Shaping a helical minibinder against a MOSC domain protein

Our target is a MOSC domain-containing protein from Lapillicoccus, possibly just one domain of it.

Target sequence: MPPRCGRTAGRARGHYAADVASVTSILIYPDQGEPGQALESAGVGEEGLDGDRRKGAPVHLVAVADYVEAWPRANVVLDLEPEALSALIGRRLRIGDVELQVTGPAKSCPGVYADVPVPGTLGVGDEVEVGVPDPRA

We start from a 64-residue binder that meets it with two helices.

Starting sequence: DDDELDILIELIKKILIRIYRFIRRNRSSGLSRAIRKIARALLQAFQRLVWKKRKKKKDDDDDQ

Modelled complex:
């Protein structure tokens, strides 16, 4: 069997575009007011990352430049520009086994919030795939 | 000690921003892949420095 080469494997073709970022860091904050814990991989349920404090949004994503500038208590640090991350509001993402629905900007800090329509596991180095909107919207 | 840590944090922040800008501009390059590994290591070291500074503040302000 020859390896896949050239373009894309067929499954992601209809629903997800080429990767636009990768996961640089994964963080949870089990205790209010404490420093976070960096993880190499994390389970993500409908209520957020395993071990994270429950908060208003299940997942908080942040661009790496905003992360190092402001150090928000975000869960997933992504290797993309802040504007590119903001442009994902309203979009569906796949990271590892997890699917996220980006719901809106964080209110008092940088980044965006997301719900978790498909639970799973994500890890550092996983590529972010962006869902393609249904043309019949 | 706090001044030295603040200076180091600002320096590392600037370095990281430049590194990730390079990675974004050259995403498909093999060199970019190697540099990304170095950047992750630097980010992890930087996270420890920032958390160390925040832990000093939090010792006065523990959660209930």
């Amino acid at each position: 069997m020859p390896p896949r080469c050239g373009r894309t494997a067929g499954r992601a073709r209809g629903h997800y575009a080429a990767d636009v970022a990768s996961v640089t860091s994964i963080l949870i904050y089990p205790d209010q007011g404490e420093p976070g814990q960096a993880l190499e991989s994390a389970g993500v349920g409908e209520e957020g990352l395993d071990g994270d404090r429950r908060k208003g949004a299940p997942v908080h994503l942040v661009a790496v430049a905003d992360y190092v500038e402001a150090w928000p208590r975000a869960n997933v640090v992504l290797d993309l520009e802040p504007e590119a991350l903001s442009a994902l509001i309203g979009r569906r993402l796949r990271i590892g086994d997890v699917e996220l629905q980006v719901t809106g900007p964080a209110k008092s800090c940088p980044g965006v919030y997301a719900d978790v329509p498909v639970p799973g596991t994500l890890g550092v180095g996983d590529e972010v795939e962006v869902g393609v909107p249904d043309p019949r919207a | 000690d706090d001044d030295e840590l603040d200076i180091l944090i600002e320096l590392i922040k600037k370095i990281l921003i430049r590194i990730y800008r390079f990675i974004r501009r050259n995403r498909s390059s093999g060199l970019s892949r190697a540099i990304r590994k170095i950047a992750r290591a630097l980010l992890q070291a930087f996270q420890r420095l920032v958390w160390k500074k925040r832990k000093k503040k939090k010792d006065d302000d523990d959660d209930q």

The target's site has a largely nonpolar patch at V64, Y67, V68 and W71, strand residues T24 and S25, a loop at P35 and G36, and acidic groups including D19, E69, D79 and E81. All structures and binding outcomes here are computer predictions, with nothing measured. Each step edits the best design so far, the incumbent, and is judged against it.

1. Can you tell me whether K13→F/F46→M improves or worsens predicted binding? It worsens it. Binder K13, in the first helix, lies against target V68 and E69, while F46, in the second, rests on target V68 and W71. The variant has no reliable pose. Losing a positive charge near an acid could matter, as could losing an aromatic ring, but we cannot separate them.

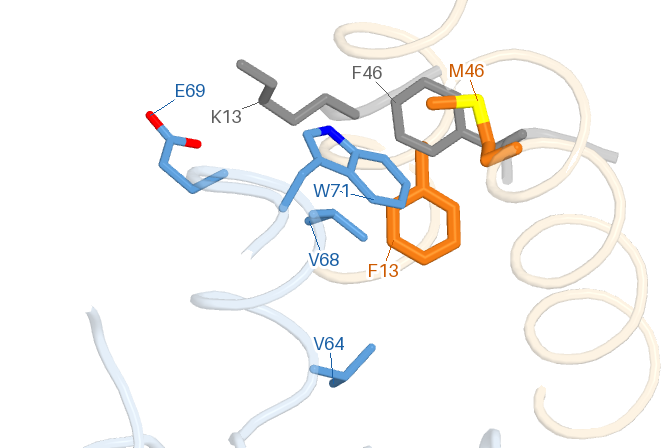
K13→F/F46→M laid onto the earlier pose by target V68, E69 and W71, with old side chains gray, new ones orange and target residues blue. In every panel, a dashed line is a polar contact in that particular model; some don't hold up in repeat predictions, and the text doesn't count them.

2. Is R27→T/Q44→E favourable or unfavourable for modelled binding? Unfavourable. The binder's loop residue R27 grazes target V20, A21 and D79, and its Q44 hydrogen-bonds to target E40. The model cannot place the variant confidently. Glutamate at 44 would face another acid, so repulsion is plausible, though either replacement could be responsible.

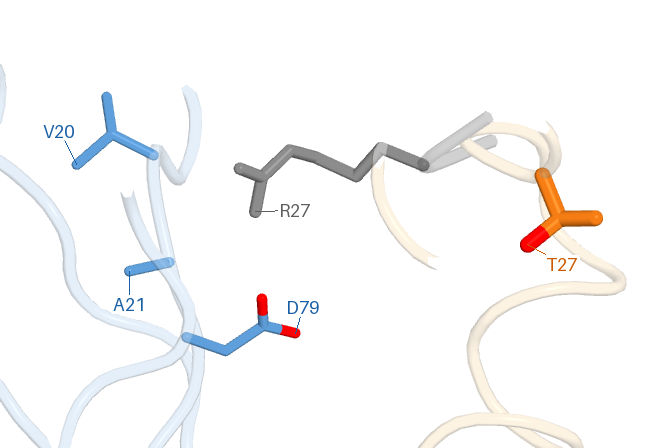
R27→T laid onto the earlier pose, near target V20, A21 and D79.

3. Does Y20→F/R54→Q/D63→S bring about stronger predicted binding than the incumbent's? No, it roughly matches it. Binder F20 keeps tyrosine's packing on target T24 and V64 but lets go of D79. Q54 gives up arginine's hydrogen bond to the target W71 backbone, and S63 loses a faint contact. Meanwhile binder I17 reaches target A65 and binder R21 pairs with target E81, perhaps offsetting the losses. The incumbent stays.

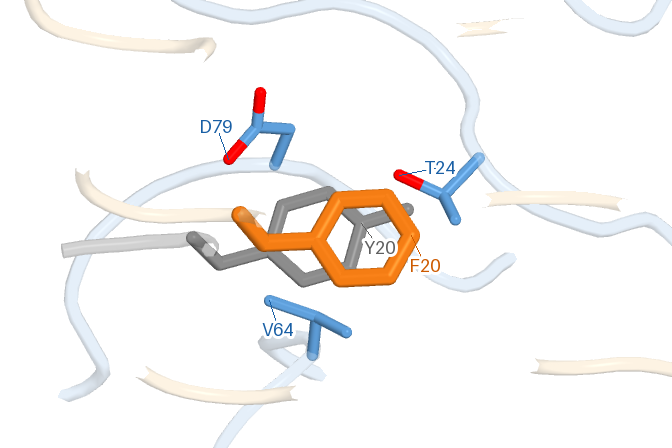
Y20→F beside target T24, V64 and D79.

4. Is the target expected to be bound less tightly after R27→L/W51→N? Yes, less tightly, and without a dependable pose. Binder W51 spreads its rings over target L27 and the stretch from P35 to A38. A small, polar asparagine probably cannot cover that surface, although the loss of binder R27 may contribute.

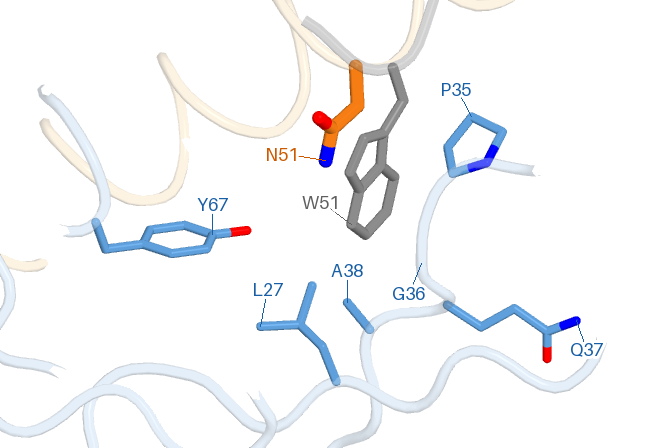
W51→N near target L27, P35, G36 and A38.

5. Is R40→L a gain-of-affinity replacement in the model? No, it reduces predicted affinity. Binder R40, in the second helix, packs on target V124, and with leucine no convincing pose emerges. Leucine might seem a natural partner for valine, so that contact does not explain the result. Arginine's reach or charge may be what counts.

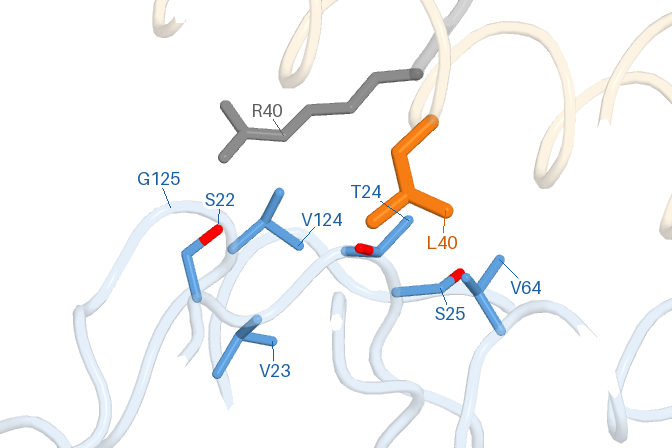
R40→L laid onto the earlier pose, near target T24 and V124.

6. Is R40→L/R54→E likely to be harmful to binding? Yes, it is predicted to be harmful. Binder R40 and R54 normally touch target V124 and W71 respectively, and the variant finds no settled position. Since R40→L does this alone, we learn little about glutamate at 54.

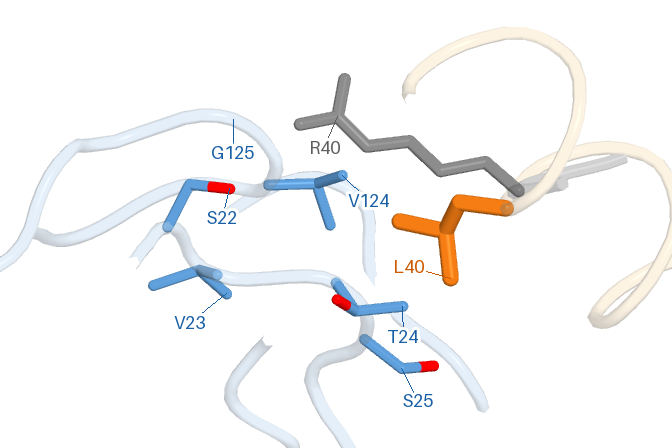
R40→L laid onto the earlier pose, with target S22, T24 and V124.

7. Can you tell whether Y20→R improves or worsens computed binding? It worsens it, leaving the pose uncertain. Binder Y20 packs on target T24, V64 and D79. Arginine could in principle pair with that aspartate, but it would also bring a charge against the valine. With phenylalanine tolerated earlier, this position seems to prefer nonpolar packing.

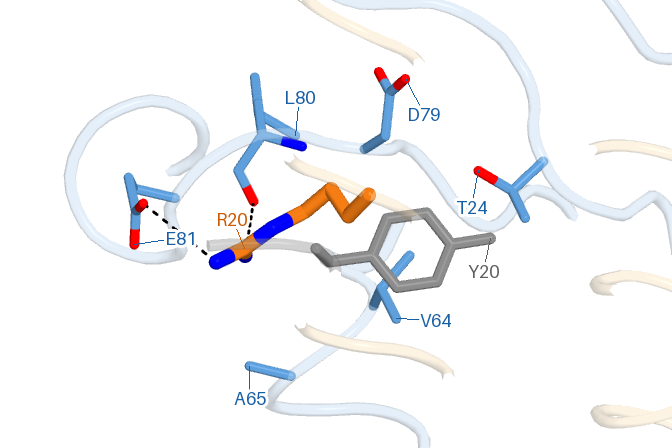
Y20→R among target T24, V64, D79 and E81.

8. Would you call K58→E favourable or unfavourable for predicted binding? Neither; it looks neutral. Neither side chain, late in the binder's second helix, keeps hold of the target. The pose shifts, binder R21 gains a salt bridge to target E81, and binder W51 leaves target G36. The replacement is not kept.

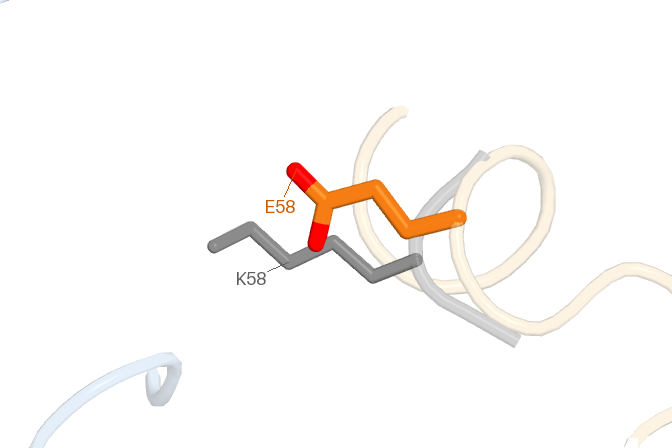
K58→E with the old binder laid onto the new pose, and no target residue close enough to draw.

9. Does R40→L/K55→Y/D63→S bring about stronger modelled binding? No, binding weakens and the placement becomes unreliable. Binder K55 and D63 only brush target P35 and R53 respectively. Replacing binder R40, against target V124, is enough to account for the result, so the other replacements remain unjudged.

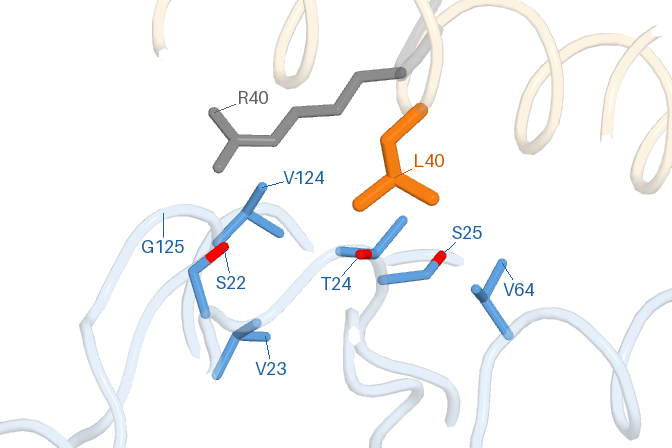
R40→L laid onto the earlier pose, beside target S25, V64 and V124.

10. Will the model bind the target less tightly after R24→K/R54→E? No, more tightly. Binder R24 packs on target L80 and E81 and forms a salt bridge with the latter; lysine retains just the packing on E81. Binder E54 hydrogen-bonds to target W71, whose ring NH suits a carboxylate, where arginine bonded to the backbone. Binder W51 also settles on that tryptophan, and binder R27 engages target D19 and A21. The credit cannot be divided, and both replacements enter the incumbent.

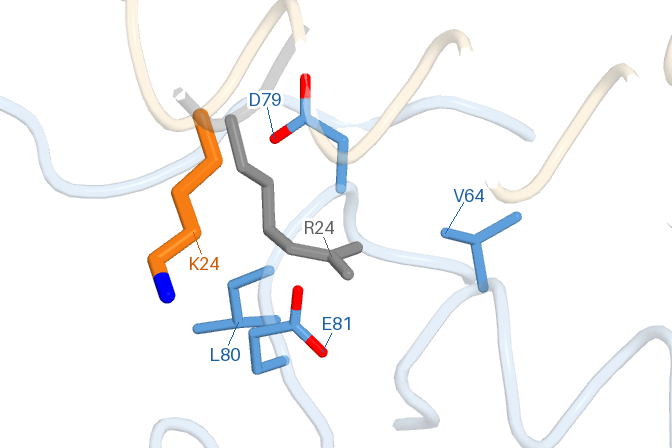
R24→K beside target D79, L80 and E81.

11. Is L43→V predicted to be a gain-of-affinity replacement? Yes, affinity improves, and we keep it. In the second helix, binder L43 packs on target T24 and Y67, whereas valine touches only T24. Target D19 trades binder R27 for R36 as its salt-bridge partner, and binder I17 and Y20 lose some packing. The contacts offer no clear explanation; perhaps the smaller side chain lets the helix sit more comfortably.

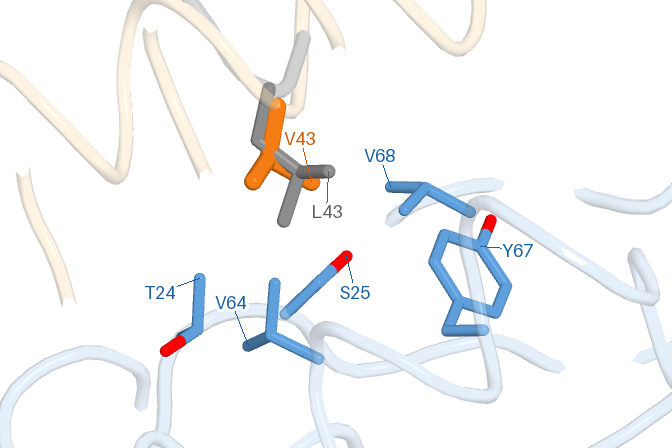
L43→V near target T24, S25 and Y67.

12. Is L16→W/K58→E likely to harm binding? Yes, the prediction is far worse, with no trustworthy pose. Binder L16 lightly touches target V68, where tryptophan may be too bulky. But binder K58 now forms a salt bridge with target E34, which glutamate would turn into repulsion. Its earlier neutral result therefore does not clear it.

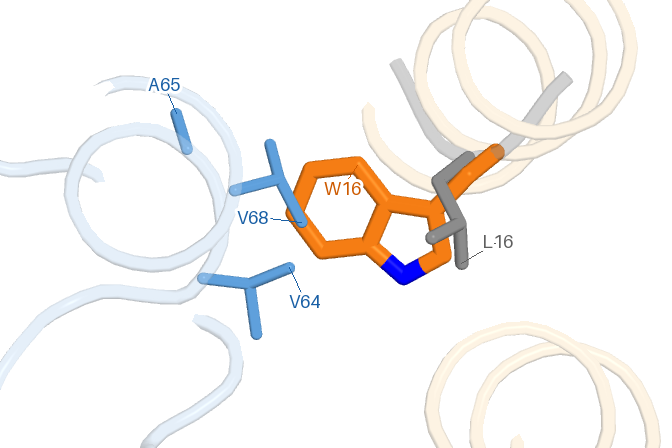
L16→W laid onto the earlier pose, near target V64, A65 and V68.

13. Can you say whether R27→K/Q47→H improves or worsens predicted binding? It worsens it greatly, and no firm pose remains. Binder Q47 hydrogen-bonds to target S25 and Y67, an arrangement that histidine's shorter, stiffer side chain may not reproduce. Binder R27 only skims target D19 and V20, making position 47 the likelier cause, though it is not tested alone.

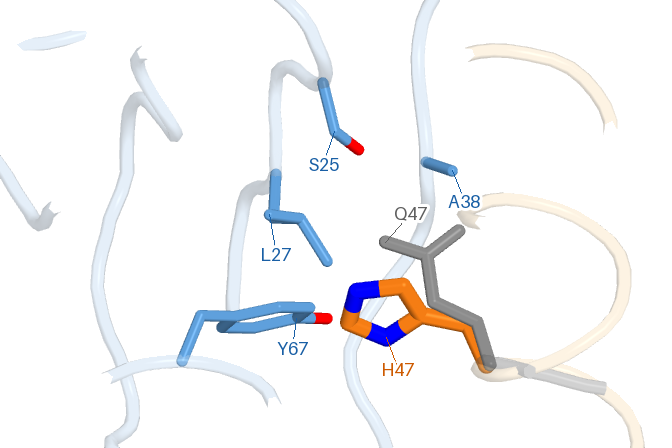
Q47→H laid onto the earlier pose, by target S25, L27 and Y67.

14. Is L16→I/K24→Q favourable or unfavourable for computed binding? Strongly favourable. Binder I16 packs on target V68, which leucine only grazed. Binder Q24 surrenders the salt bridge that lysine by now makes with target E81, but its amide hydrogen-bonds to the target backbone at D79 and L80. Binder I17 and Y20 regain packing on target V68 and T24 respectively, and binder R27 pairs with target D79. The first helix appears better seated, and both replacements go forward.

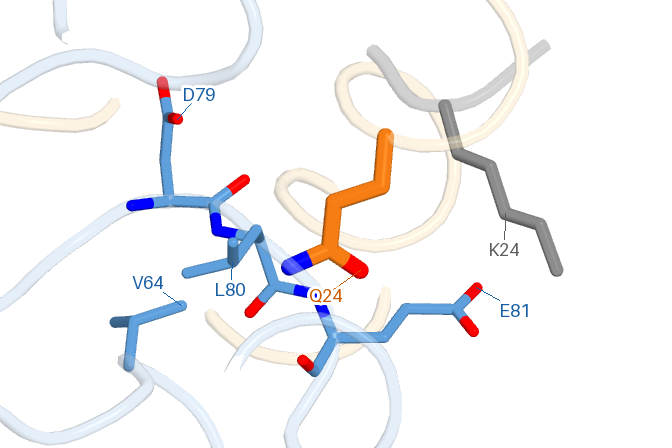
K24→Q alongside target D79, L80 and E81.

15. Does Y20→T/E54→R bring about stronger predicted binding than the incumbent's? No, binding weakens. Binder T20 keeps only target D79, losing T24 and V64, and binder Q24 loses its backbone bonds. Binder R54 exchanges glutamate's bond to target W71 for one to the G33 backbone and sits near target R73, a like charge. Lost packing and repulsion may both contribute.

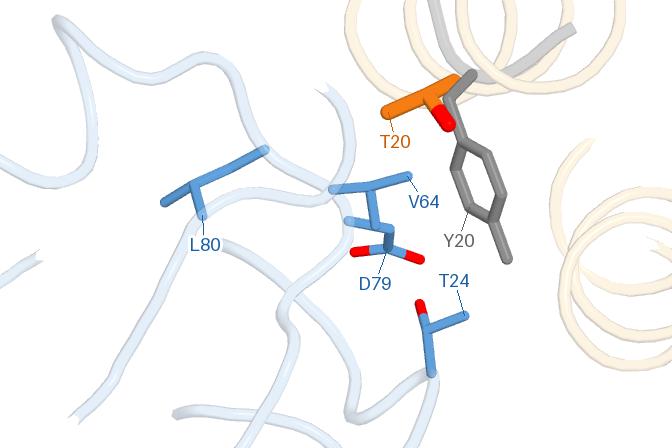
Y20→T near target T24, V64, D79 and L80.

16. Is the target expected to be held less tightly after D1→S/I15→L/Y20→V? No, more tightly. Binder positions 1 and 15 have no lasting target contact before or after. Binder V20 loses tyrosine's hydrogen bond to target T24 but packs on target V64, D79 and L80. Binder Q24 moves its backbone bonding to target E81, which also pairs with binder R21. Valine resembles threonine in size, again suggesting that nonpolar character matters here, though the replacement is not isolated. All three are kept.

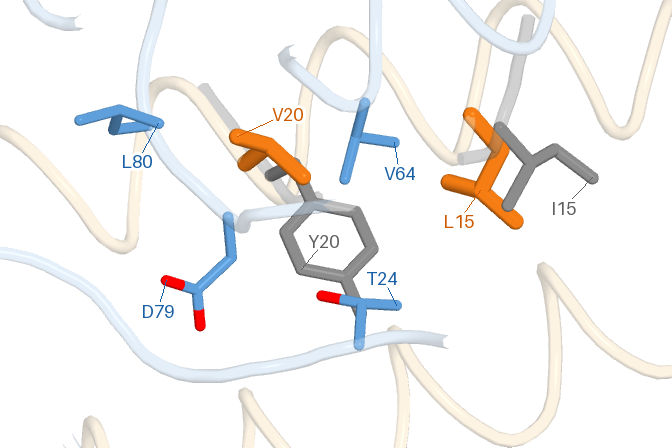
Y20→V/I15→L with target T24, V64, D79 and L80.

17. Does I17→N/Q24→Y/R40→L give a predicted gain of affinity? No, it sharply reduces affinity, and the pose is in doubt. Asparagine puts a polar group where binder I17 packs on target A65, V68 and E69. Tyrosine removes the binder Q24 amide that bonds to target E81, and R40→L is already unfavourable alone. Any of them could contribute.

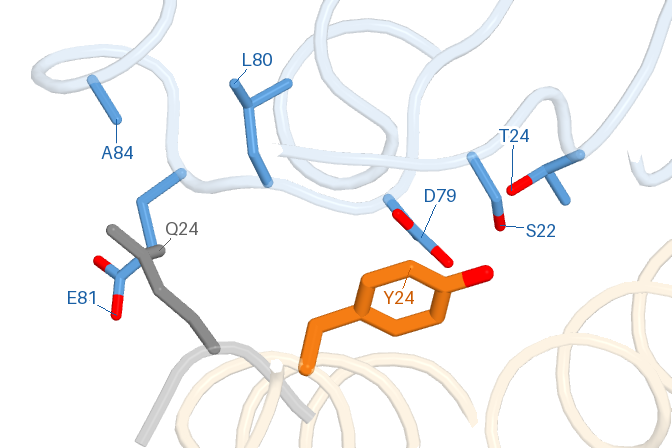
Q24→Y laid onto the earlier pose, near target D79, L80 and E81.

The best design is the incumbent from step 16, carrying D1→S/I15→L/L16→I/Y20→V/R24→Q/L43→V/R54→E. It has a confidently modelled interface and far better predicted binding than the start.

Final sequence: SDDELDILIELIKKLIIRIVRFIQRNRSSGLSRAIRKIARALVQAFQRLVWKKEKKKKDDDDDQ

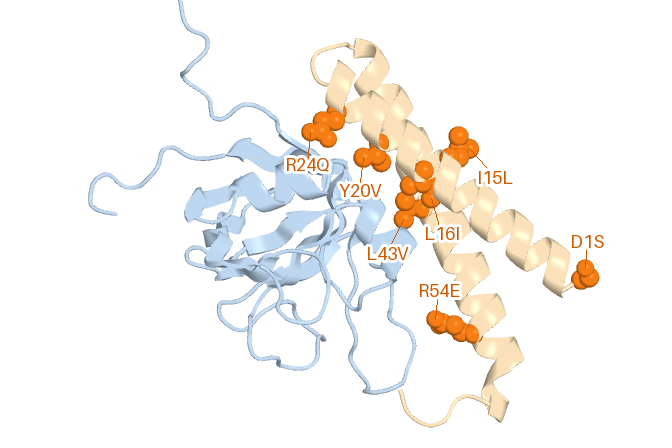
The final complex, with the target pale blue, the binder pale orange and side chains that differ from the start as orange spheres.

What does this target want? The predictions favor compact nonpolar side chains at binder positions 16, 17 and 20, covering target V64, A65, V68 and L80, and valine at 43 against target T24. Binder F46, V50 and W51 gather around target W71. Polar groups need particular partners: binder Q47 with target S25 and Y67, Q24 with the target backbone at E81, and E54 with target W71. Binder K13, R21 and R36 meet the target acids E69, E81 and D19 respectively, while binder R27 rests by target D19 and V20.

The clearest things to avoid are leucine at binder position 40, where arginine is favored, and arginine at 20. With less certainty, since they come from combined replacements, the predictions also discourage great bulk at 16, threonine at 20, histidine at 47, a small polar residue at 51, and charges that face their own kind.